A minibinder against a META domain-containing protein from Ideonella

The starting design was a 90-residue minibinder that laid its second helix across loops and strands of the target, a META domain-containing protein from Ideonella, with its first helix adding contacts alongside. All structures and binding effects here were computed rather than measured, and may be mistaken.

Target sequence: MEHRPLRGTYWKVVELGGAKVAVSDRVQEPHLNFSASELRVSGSSGCNRLMGSFEHQGAALKFGPLAGTRMACLEPALASQEQQIFTQLQRVRSYRIHGDDLALLDATGQVSLKLQSVMLR

Starting design: MLFSEKLERFEELLNEGFKKGYVSKEKYVELRNALNDLYDFKEKLGDEKGLKDEDLGKFLFVKKDGNKVIVIVEDEDGNIKIYEFKIKKQ

Backbone model:
Amino acid sequence: MEHRPLRGTYWKVVELGGAKVAVSDRVQEPHLNFSASELRVSGSSGCNRLMGSFEHQGAALKFGPLAGTRMACLEPALASQEQQIFTQLQRVRSYRIHGDDLALLDATGQVSLKLQSVMLR
Amino acid sequence: MLFSEKLERFEELLNEGFKKGYVSKEKYVELRNALNDLYDFKEKLGDEKGLKDEDLGKFLFVKKDGNKVIVIVEDEDGNIKIYEFKIKKQ
């Protein structure tokens, strides 16, 4: 089975802390891109852009400070989901890829986020 | 002006317009999503074409056309470059 590389892949966020991400056409699809050329991560928490640095070595993965835009997230559920994305990303310490699926794991090995690659650009 | 500075200015103007009531809630959502798409596009240009923020700072025009983003830039030599990217959706 061929696994997607962590870097250079568009990763759609599908689960946060075991619950499915709410989908809405009122926000950008929550997603992460790990740059192929730099140790930079970028993406969207839905209402706002997120960006920052990351380190990885083997399966170890850790985000540096994350920043983003500061636009109003008008629906409370989407605002809560946005905050949870930032909170869960800060807990990540490792990752696992199986085919098109990416799991970001906390220090205990529990899944903080599940993501799915979208093969198109 | 650097491309990142143009995006920050876009965000500032959008937020101020919404706060002052010049931008409807529906238009705010639309433009917020457009701004977020432009950030994705900037990262794509950096990764796929090797363009830095300084190179992108001379962009002349950005248009969203359905699932596409069209960007027109002036490079260091004054040449006009046109980039077309498909926004990922299904």

Binder residues Y28 and R32 both hydrogen-bonded to the backbone of target A72, while the binder's E11, R32 and L35 gathered around target M71. Farther along, binder D40 formed a salt bridge with target R49. Each step was made from the best design so far, called the reference, and compared with it. Below, residues belong to the binder unless marked as the target's.

The first step combined L35I, Y39F and E43M. L35 had rested against target M71, Y39 against target R49 and T69, and E43 against target S42. Predicted affinity decreased, and no reliable bound arrangement emerged. Isoleucine's poorer fit to a helix or the loss of polar groups could have contributed.

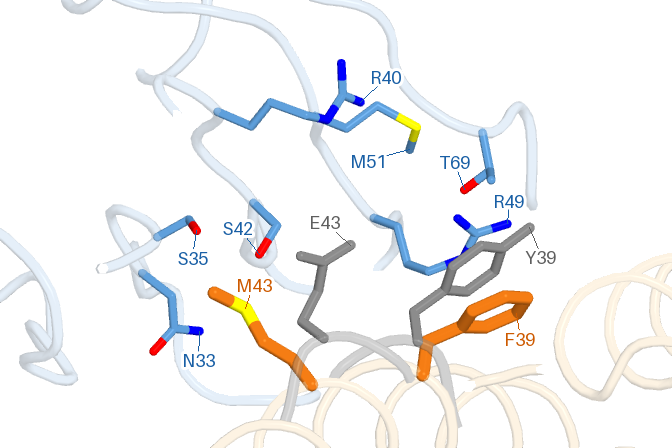
Y39F and E43M near target S42, R49 and T69, with old side chains gray, new ones orange and target residues blue. Dashes in these pictures mark polar contacts in a single prediction; only those that persist from model to model count as bonds in the text.

Next came Y28R, N33K, D37E and E48R. Y28 had bonded to target A72, N33 had touched target V27, and D37 had hydrogen-bonded to target Q28, while E48 had no regular partner. The set was predicted to impair binding severely. The binder could not be placed with confidence, perhaps because added positive charge suited a site bearing several arginines poorly.

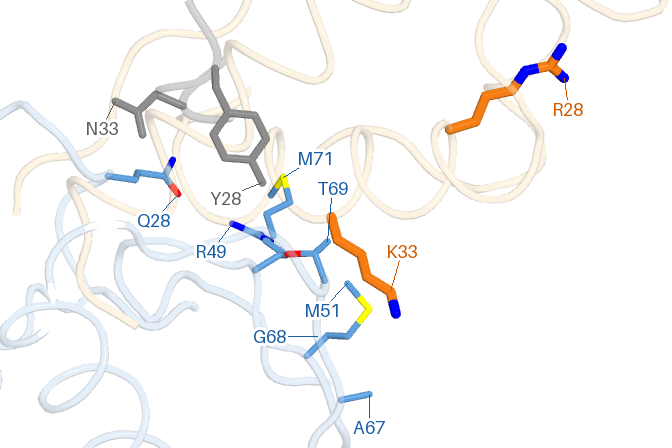
N33K and Y28R, overlaid on the reference pose, with target Q28, R49 and M71.

E11L, Y28F, E48L and K86R followed. E11 had lain against target T69 and M71 and bonded to the backbone of target R70. Y28 had held target A72, E48 was free, and K86 had grazed target R121. By the model, this variant was much less likely to bind. Its placement was uncertain, but neither leucine nor phenylalanine could have supplied the old side-chain hydrogen bonds.

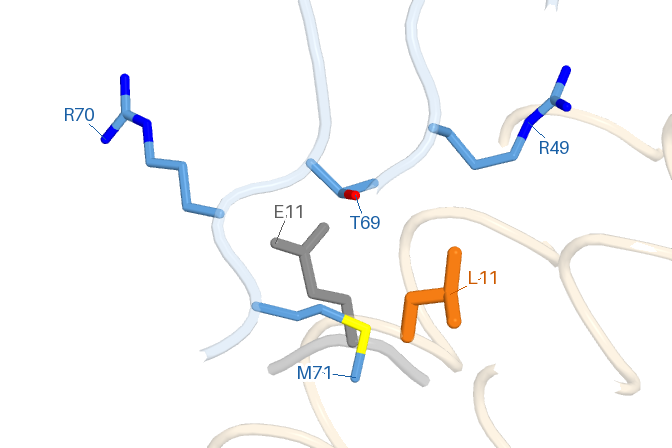
E11L beside target T69, R70 and M71.

The fourth step paired E11M with E43D, replacing the glutamates that met the target's T69 to M71 stretch and target S42, respectively. Predicted affinity increased, and the pair entered the reference. M11 gave up the backbone hydrogen bond but still lay against target T69 and M71, a plausible setting for a flexible nonpolar chain. The shorter D43 gained a hydrogen bond to target S42 and a salt bridge with target R49. Either substitution could have supplied the benefit.

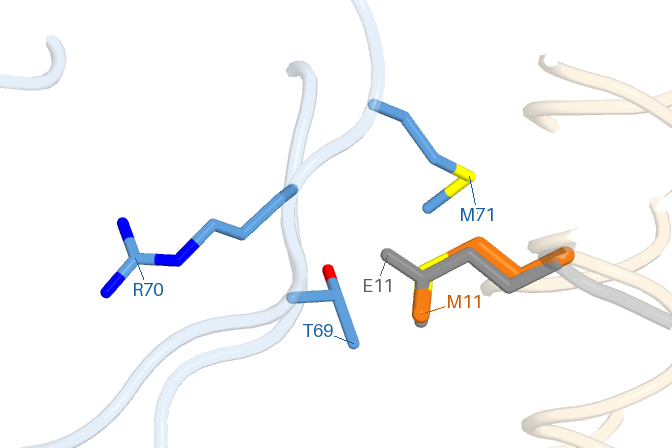
E11M beside target T69, R70 and M71.

K25D, N36L and G46E were then introduced. K25 had touched target L74, and G46 had no steady contact. N36 had met target Q28 and hydrogen-bonded to the backbone of target C47 and R49. The combination was predicted to improve binding and was carried forward. L36 nestled among target Q28, C47, N48, R49 and M71, D25 stayed against target L74, and E46 brushed target R40. Broader packing may have outweighed the costs: the hydrogen bonds of N36 disappeared, as did one from N33 to the target R26 backbone and the D40 salt bridge, and K42 now lay near the like-charged target R49.

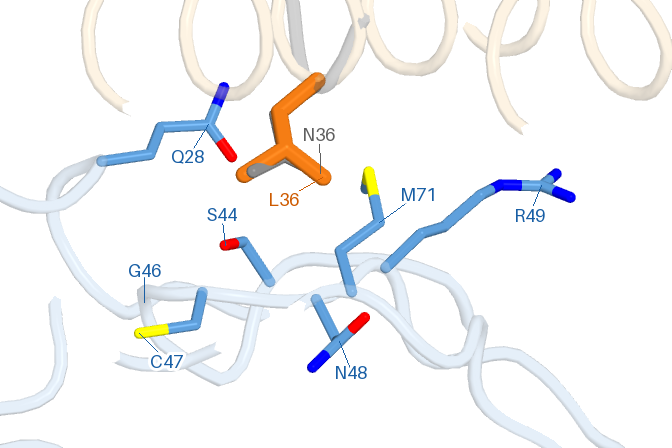
N36L among target Q28, C47, N48, R49 and M71.

The sixth step made Y28F, R32E, L36A and K88Q. Y28 had bonded to target A72, and R32 had bridged the backbones of target R26 and A72. L36 had filled the space by target C47, and K88 had paired with target E29. The result was predicted to be highly damaging. No dependable complex was obtained, plausibly because hydrogen-bond donors and nonpolar bulk were removed together.

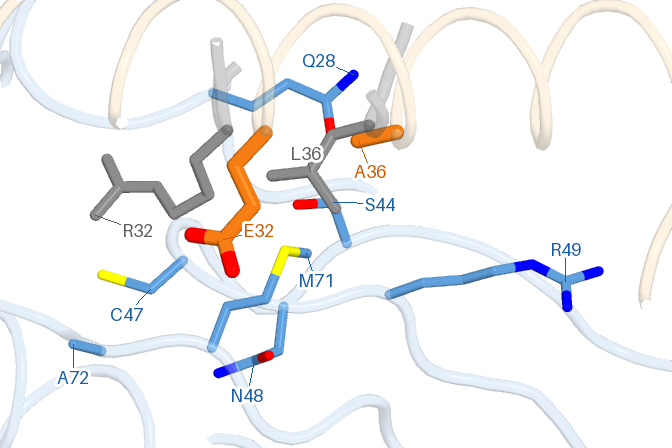
R32E and L36A, overlaid on the reference pose, with target C47, M71 and A72.

Y28H, K42R and D47S altered the tyrosine at target A72, the lysine near target R49, and an aspartate hydrogen-bonded to target S35, S37 and the A36 backbone. Predicted affinity fell sharply. H28 still touched target A72 but without the hydrogen bond, S47 only skimmed target S35 and A36, and R42 remained beside a like charge. N15 also lost its bond to the target R70 backbone. Lost polar contacts at both ends of the interface were a likely cause.

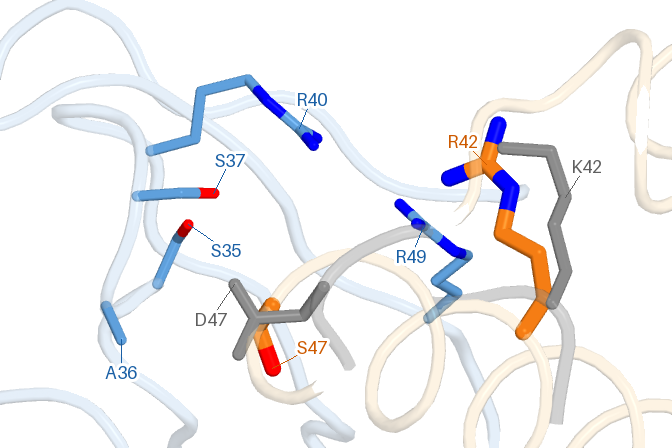
D47S and K42R near target S35, A36, S37 and R49.

The eighth step comprised D25E, R32F, L35V and K88D. The old residues had engaged, respectively, target L74, the target R26 and A72 backbones, target M71, and target E29 and L120. The model rated binding far less likely and settled on no clear arrangement. Phenylalanine could not reproduce arginine's hydrogen bonds, and D88 may have repelled target E29.

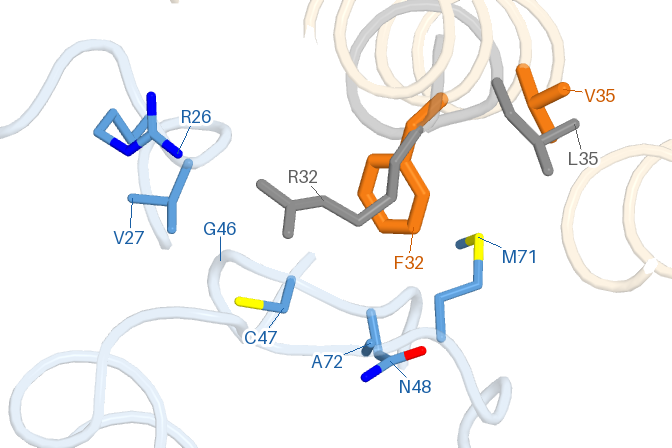
R32F and L35V, overlaid on the reference pose, with target R26, C47, M71 and A72.

R9K, K44R, L45M and G57D changed four helical positions, none in steady contact with the target. They were predicted to be advantageous and joined the reference. The new residues made no steady contacts either, so the interface did not explain the gain.

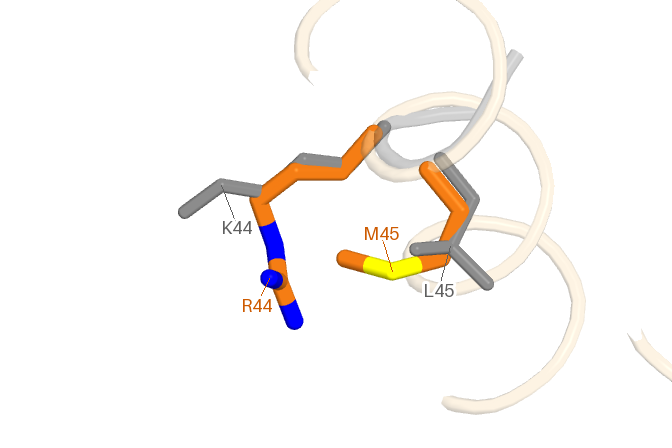
K44R and L45M, with no target residue near enough to be drawn.

In the tenth step, M11I, F18L and Y28I replaced residues lying against target T69 and M71, target L74, and target A72 and L74, respectively. A large decrease in predicted affinity followed. I11 kept the same neighbors, but L18 left target L74, and I28 touched only that leucine, losing the bond to target A72. The two aromatic rings probably covered this loop better than the smaller chains.

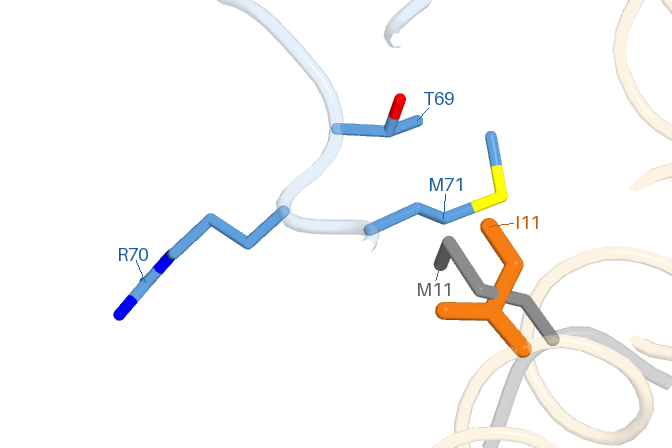
M11I beside target T69, R70 and M71.

M11I was also tried with R32K, D37E and D43E. M11 had touched target T69 and M71, R32 had linked target R26 and A72, D37 had bonded to target Q28, and D43 had engaged target S42 and R49. These substitutions were predicted to impair binding greatly. K32 kept the bond to target A72 but not to target R26, E37 lost its partner, and D40 released target H31. New salt bridges, from E43 to target R40 and from D40 to target R49, did not compensate. Side-chain reach and shape seemed to matter even with every charge conserved.

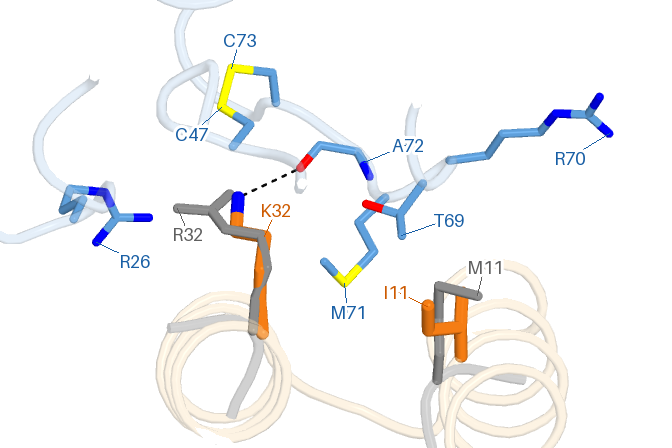
R32K and M11I with target R26, C47, T69, M71 and A72.

The twelfth step brought V29Y, L36F and D37E. V29 had leaned on target R26, L36 on target C47 and its surroundings, and D37 had bonded to target Q28. The variant was less likely to bind, by the model. Y29 additionally reached target L74 and F36 reached target T69, but E37 disengaged, R32 came away from target C47, and D40 traded target H31 for target R49. The extra packing may not have repaid the disturbed polar network.

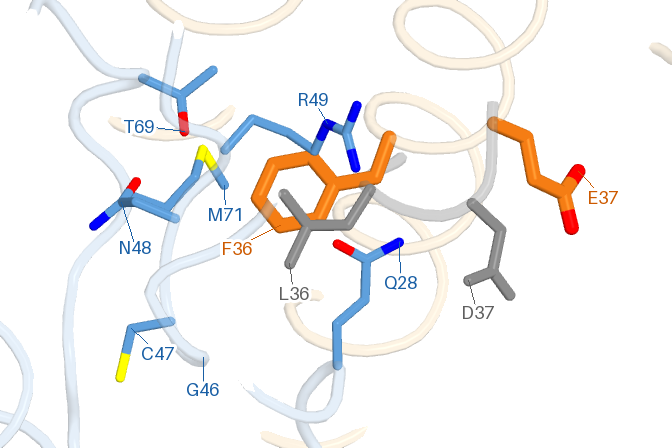
L36F and D37E near target Q28, C47, R49 and T69.

R32M, N33H and Y39I replaced the arginine spanning target R26 and A72, the asparagine at target V27, and the tyrosine over target R49 and T69. Predicted affinity dropped steeply, leaving the binder's position unresolved. Methionine could mimic arginine's nonpolar stem but not its hydrogen-bonding tip, which was one possible reason.

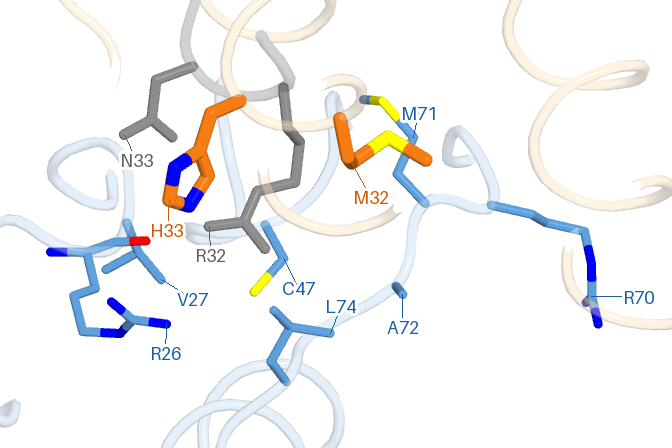
R32M and N33H, overlaid on the reference pose, with target R26, V27 and A72.

Another step joined M11L, L36Y, D40S and D47F. M11 and L36 had both touched target M71, D40 had hydrogen-bonded to target Q28 and H31, and D47 to target S35. The set was predicted to be very damaging, and gave no trustworthy complex. Removing two carboxylates while crowding position 36 might have been responsible.

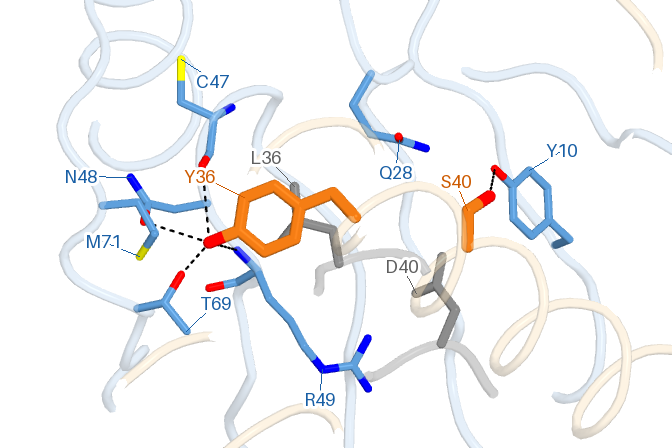
L36Y and D40S near target Q28, C47, R49 and M71.

R32S, N33T, Y39D and D40Q changed residues that had met target R26 and A72, target V27, target R49 and T69, and target Q28 and H31, respectively. Binding became much less likely in the model. The binder adopted a different pose, with D39 paired to target R49, Q40 against target M71, and S32 and T33 hardly in contact. The original polar contacts had probably helped to hold the helix in register.

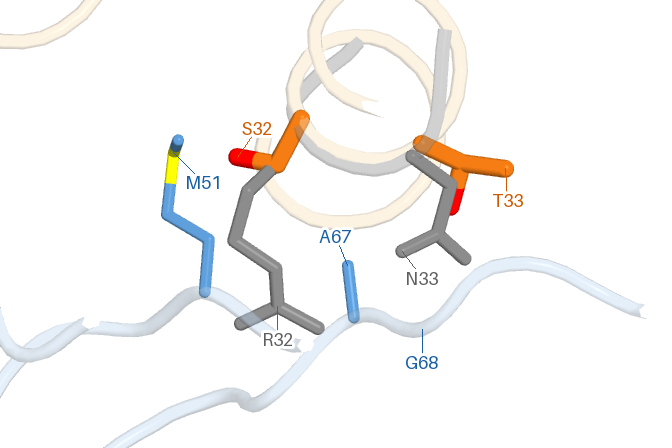
R32S and N33T near target M51, A67 and G68, with the reference binder overlaid on the new pose.

Y28I, R32Y, D37L and D40T replaced the two residues bonded to the target A72 backbone and the two bonded to target Q28. Together they were predicted to impair binding severely. No convincing placement was found, consistent with disruption of both groups of hydrogen bonds.

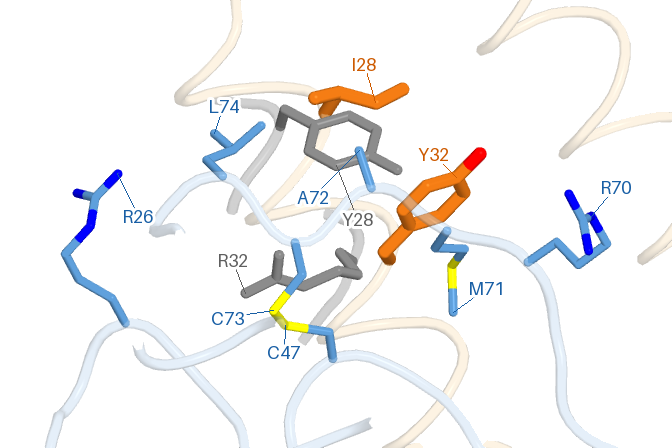
R32Y and Y28I, overlaid on the reference pose, with target R26, M71, A72 and L74.

The best design was therefore the reference from the ninth step, carrying R9K, E11M, K25D, N36L, E43D, K44R, L45M, G46E and G57D. It was predicted to bind far better than the start, with a confidently modelled interface.

Final design: MLFSEKLEKFMELLNEGFKKGYVSDEKYVELRNALLDLYDFKDRMEDEKGLKDEDLDKFLFVKKDGNKVIVIVEDEDGNIKIYEFKIKKQ

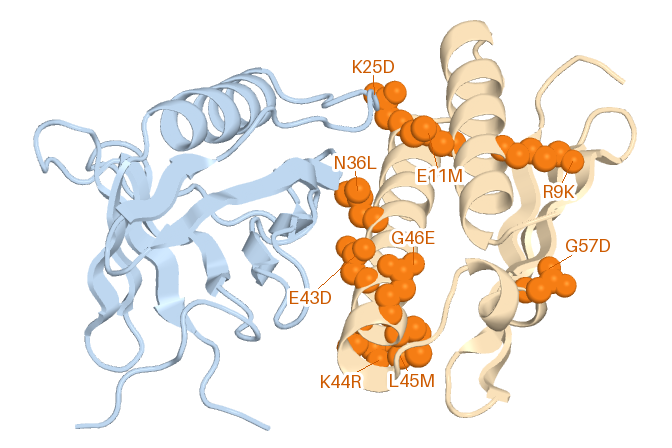
The final complex, with the target pale blue, the binder pale orange and side chains that differ from the start as orange spheres.

The predictions favored a binder that surrounded target M71 with nonpolar chains (M11, L35 and L36) and set aromatic rings against target L74 (F18 and Y28) and target R49 and T69 (Y39). They favored tyrosine at 28 and arginine at 32 for bonding to exposed loop backbone, and aspartates at 37, 40, 43 and 47 to meet target Q28, H31, S42, R49 and S35. They argued against replacing Y28 or R32, lengthening D37, or putting alanine or an aromatic ring at 36. Every variant with such a change fared worse, although substitutions always came in groups and no single effect was isolated.